# Minibinder mutations against DUF1876 domain-containing protein

Target sequence: MMHTTVGWHVELEFTEDDQHTRAVAMVRLPDGTEVRAHGHASRHRVDSRQPRVGEEVAGARALNELAMQLLTKAHDEIDAASGRTSHPIHV

Starting binder: DELRANFPFLSRRDVRELYRLRARIFGGDRPPTRREVEEAMAEARRIAERAARRAGVPEDAAQDVMLFLMLPYAQYLAFRLRNQ

All structures and binding outcomes here are computed predictions, and none has been measured.

## Both ends of the helix 3 contact surface

Variant 1 makes D60E and Y73L in the starting binder, the first parent. Binder Asp60 lies against target His40, hydrogen-bonds to Ser42 and forms a salt bridge with Arg61. Binder Tyr73 rests on target Met68, Leu71, Thr72 and His75, and hydrogen-bonds to that histidine. By the model, the variant is far less likely to bind. It cannot be placed reliably on the target, and the two mutations' effects cannot be separated.

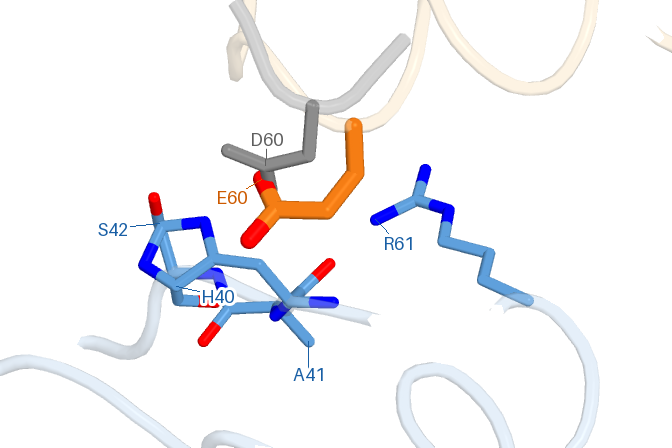
D60E overlaid on the parent's pose, with the old side chain gray, the new one orange, and target His40, Ala41, Ser42 and Arg61 blue. The close-ups each come from a single predicted structure, whose polar contacts are dashed; the text follows the consensus of the predictions, so the two can differ.

## Helix 2 and nearby polar contacts

Variant 2 carries E38A, trimming a helix 2 glutamate that only grazes target Thr72. The predicted chance of binding is about the same, so the parent stays. Binder Ala38 makes no lasting contact, while binder Arg80 gains a hydrogen bond to target His75. The glutamate appears to contribute little.

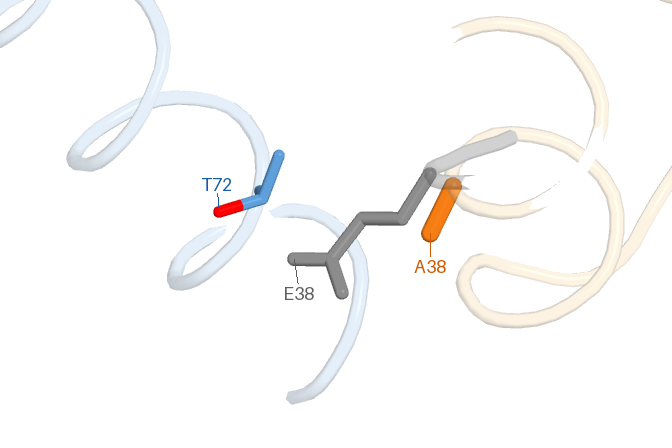
E38A beside target Thr72.

Variant 3 combines R34T and D64Y. Binder Arg34 lies along target Thr72, His75 and Asp76, forming a salt bridge with the last, and binder Asp64 in helix 3 pairs with target Arg61. The model finds binding about as likely as before, and neither mutation is kept. The threonine touches the same residues and hydrogen-bonds to target His75 and Asp76, while the tyrosine leans on and hydrogen-bonds to target Arg61. These bonds, with contacts gained elsewhere along helix 3, may offset the lost salt bridges.

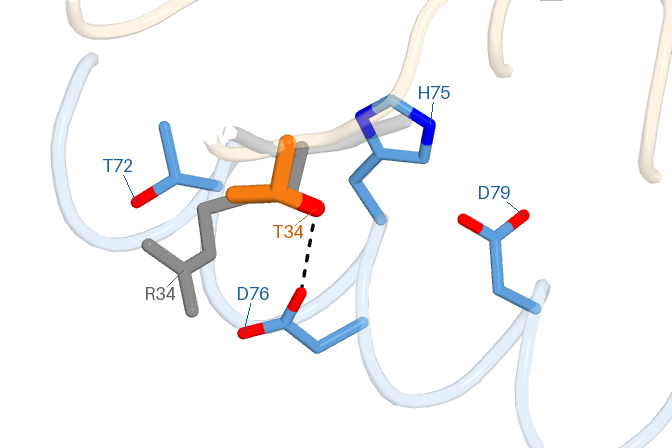
R34T with target Thr72, His75, Asp76 and Asp79.

## Along the target helix

Variant 4 makes Y73Q alone, replacing the binder ring that spans target Met68, Leu71, Thr72 and His75. Binding becomes far less likely in the prediction, and no dependable pose emerges. Glutamine can still hydrogen-bond, so the missing feature is probably the broad aromatic surface, or the reach that brings tyrosine's hydroxyl into position.

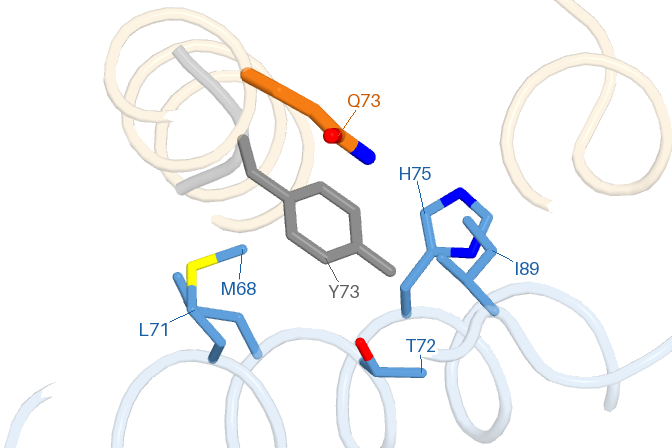
Y73Q with target Met68, Leu71, Thr72, His75 and Ile89.

Variant 5 pairs Y73Q with R80N. Binder Arg80, late in helix 3, touches target Ile78 and forms a salt bridge with Asp79. The model rates this variant far less likely to bind than the parent and settles on no clear complex. Because Y73Q alone causes a large loss, the result says little about R80N.

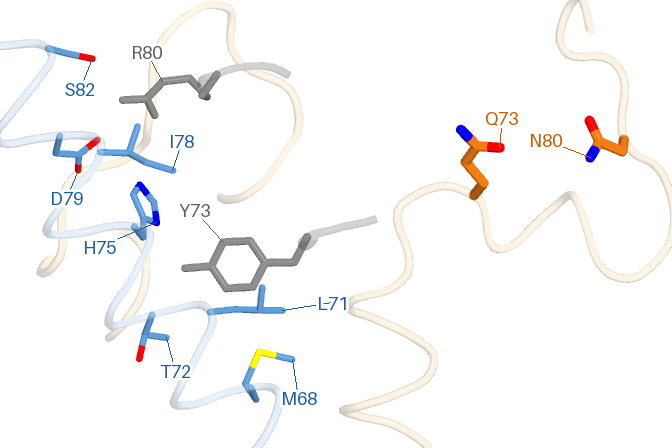
Y73Q and R80N overlaid on the parent's pose, with target Met68, Leu71, Thr72, His75, Ile78, Asp79 and Ser82.

Variant 6 introduces M70L and Y73H, changing a binder methionine that rests on target Met68 and the tyrosine one turn away. It is predicted to be much less likely to bind, and its placement is uncertain. Histidine is aromatic but smaller and more polar than tyrosine, so it may cover the target helix poorly, although M70L could share the blame.

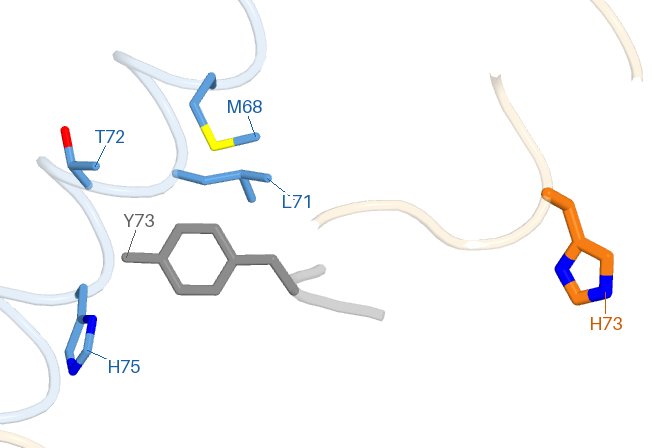
Y73H overlaid on the parent's pose, with target Met68, Leu71, Thr72 and His75.

Variant 7 carries R34A and L77A. Binder Arg34 supplies the salt bridge to target Asp76, and binder Leu77 in helix 3 nestles among target Leu71, His75 and Ile78. The computed likelihood of binding falls sharply. There is no trustworthy pose to inspect, and either truncation could be responsible.

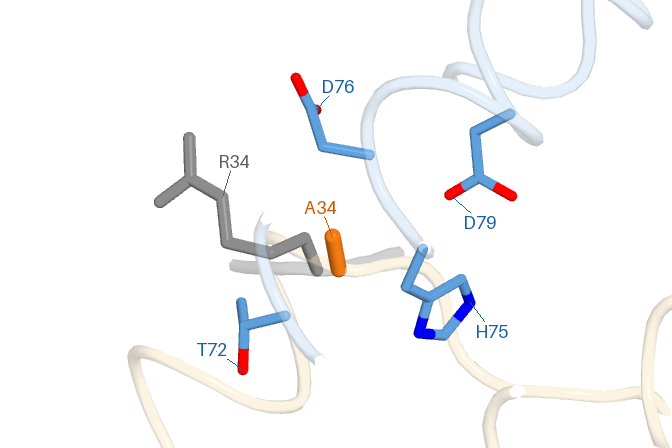
R34A with target Thr72, His75, Asp76 and Asp79.

Variant 8 makes only L77A, shortening the side chain that meets target Leu71, His75 and Ile78. This too is far less likely to bind, by the model, and lacks a reliable pose. L77A is therefore enough to account for variant 7. Alanine is probably too short to bury the target's nonpolar side chains here.

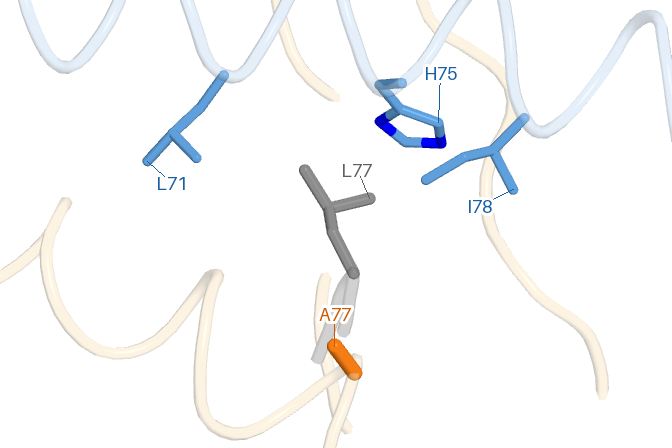
L77A overlaid on the parent's pose, with target Leu71, His75 and Ile78.

Variant 9 makes M70Q, at the helix 3 methionine that lies against target Met68. The model judges it far more likely to bind, and it becomes the parent. Binder Gln70 keeps that contact and adds a hydrogen bond to the backbone of target Asn64, while binder Arg80 gains one to target Ser82. Glutamine has roughly methionine's reach, so it plausibly preserves the packing while its amide provides a polar anchor.

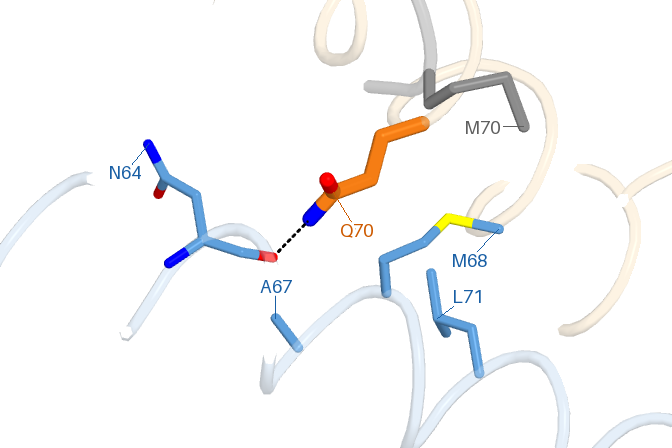
M70Q with target Asn64, Ala67, Met68 and Leu71.

Variant 10 adds Y73T and L81M to this parent. Binder Tyr73 covers the target helix from Met68 to His75, and binder Leu81 meets target Ile78. Predicted binding is far less likely, with no well-defined complex. The part played by L81M is unresolved, but a small threonine failing to replace the ring would fit the other mutations at position 73.

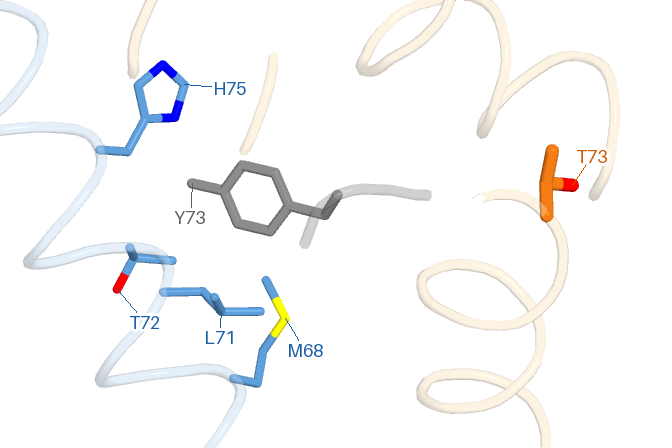
Y73T overlaid on the parent's pose, with target Met68, Leu71, Thr72 and His75.

## The loop before helix 2

Variant 11 carries P31L, at a binder loop proline with no persistent target contact. It comes out less likely to bind in the model and is dropped. The leucine makes no persistent contact either, so contacts do not explain the loss. Proline's rigidity may help shape the loop.

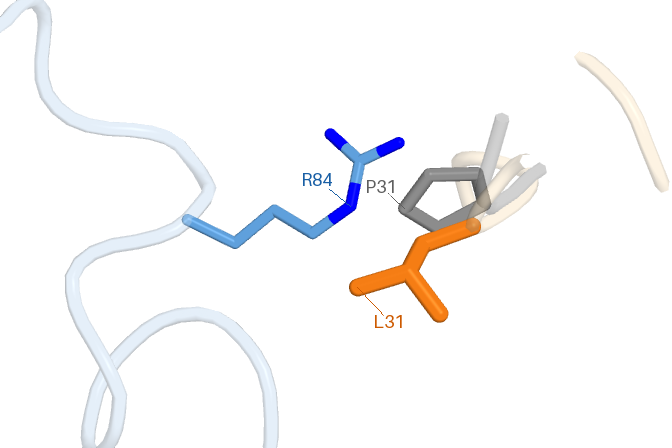
P31L with target Arg84.

## The target strand and the far end of the target helix

Variant 12 combines D60E and A61D, early in helix 3. Binder Asp60 touches target His40 and Ala41, hydrogen-bonds to Ser42 and pairs with Arg61, which binder Ala61 only brushes. By the model, this variant is more likely to bind, and both mutations join M70Q in the parent. Binder Glu60 still meets target His40 and bonds to the backbone and side chain of Ser42, while the salt bridge to target Arg61 passes to binder Asp61. Dividing these tasks between two acids may improve their geometry, though neither mutation is tested alone.

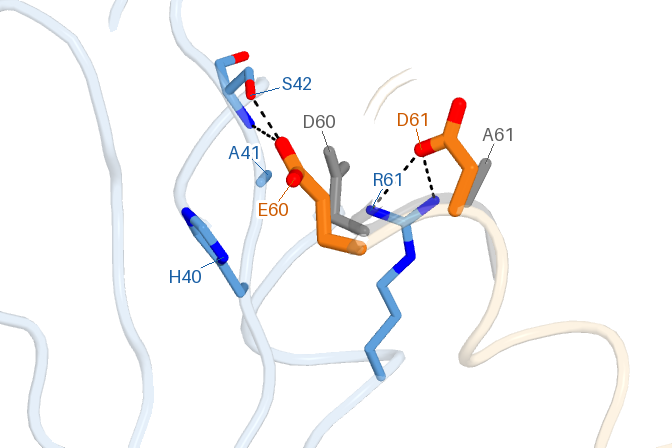
D60E and A61D with target His40, Ala41, Ser42 and Arg61.

Variant 13 makes E60D and R80E. Binder Glu60 holds target His40 and Ser42, and binder Arg80 lies on target Ile78 and pairs with Asp79. The modelled chance of binding drops steeply. Binder Asp60 keeps the strand contacts, but binder Glu80 loses the salt bridge and scarcely reaches target Ile78. An acid facing target Asp79 is the likelier cause, although E60D may contribute.

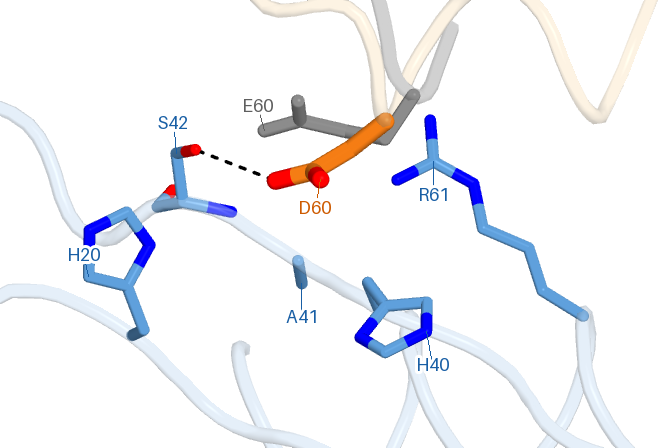
E60D with target His20, His40, Ala41, Ser42 and Arg61.

Variant 14 carries D61Q and R80M, replacing the binder partners of target Arg61 and Asp79, respectively. The model makes it far less likely to bind. The glutamine only skims target Arg61, and the methionine keeps the contact with target Ile78 without a salt bridge. This suggests that charge pairing matters at one or both sites.

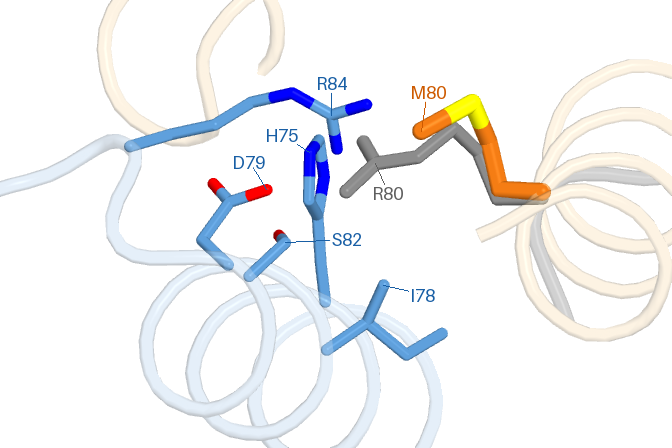
R80M with target His75, Ile78, Asp79, Ser82 and Arg84.

Variant 15 makes L81A, at a binder leucine that touches target Ile78 only lightly in this parent. Binding is predicted to be less likely, so the leucine stays. Alanine makes a similarly faint contact. Farther away, binder Arg45 loses its salt bridge to target Glu65, and binder Gln63 trades a hydrogen bond to the backbone of target Arg61 for one to that of His40. Local contacts do not explain the loss, which may reflect a small shift in how the binder sits.

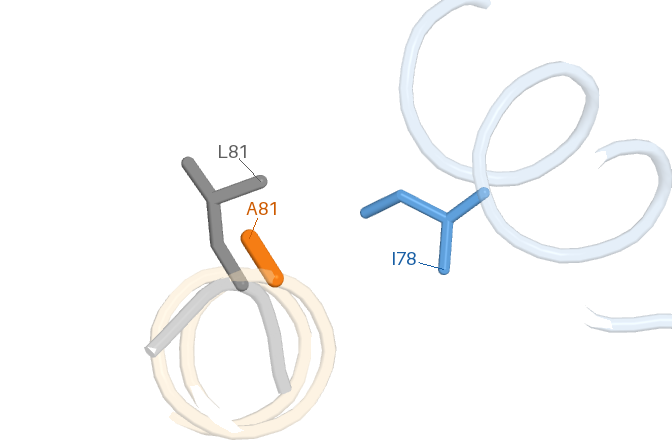
L81A beside target Ile78.

Variant 16 combines E60D and Q70M. Binder Glu60 engages target His40 and Ser42, and binder Gln70 engages target Asn64 and Met68. The variant is less likely to bind than the parent, according to the model. The aspartate retains the strand contacts and the methionine still meets target Met68, but the bond to the Asn64 backbone disappears, as does the one from binder Gln63 to the backbone of target Arg61. Losing the amide at position 70 is a plausible cause given variant 9, though E60D cannot be excluded.

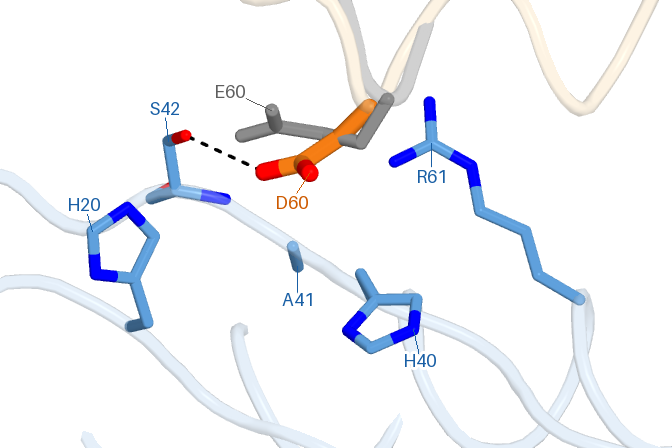
E60D near target His20, His40, Ala41, Ser42 and Arg61.

## The whole interface

The best design is variant 12, which carries D60E, A61D and M70Q. By the model, it is far more likely to bind than the starting binder, and its interface is predicted with confidence.

Final binder: DELRANFPFLSRRDVRELYRLRARIFGGDRPPTRREVEEAMAEARRIAERAARRAGVPEEDAQDVMLFLQLPYAQYLAFRLRNQ

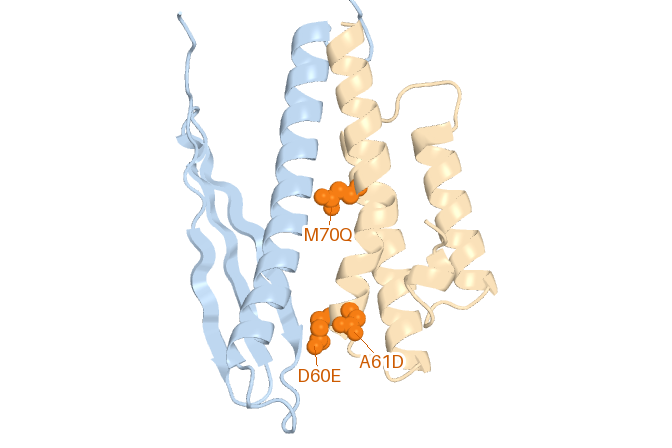
The final complex, with the target pale blue, the binder pale orange and the side chains that differ from the start as orange spheres.

The predictions favor a binder that covers the target helix from Met68 to Ile78 with bulky side chains, namely tyrosine at binder position 73 and leucine at 77. Beside them, glutamine at 70 is preferred to methionine, probably because it also bonds to the target backbone.

Complementary charges flank this core. The favored binder has Glu60 and Asp61 together facing target Ser42 and Arg61, and Arg80 facing target Asp79, although the evidence for these comes from paired mutations. Binder position 38 tolerates alanine, and positions 34 and 64 jointly accept hydrogen-bonding replacements.

The predictions argue against shrinking binder Tyr73 or Leu77, placing an acid at 80, or neutralizing 61 and 80 together. They also favor keeping binder Pro31 and Leu81, even though these make little or no contact with the target.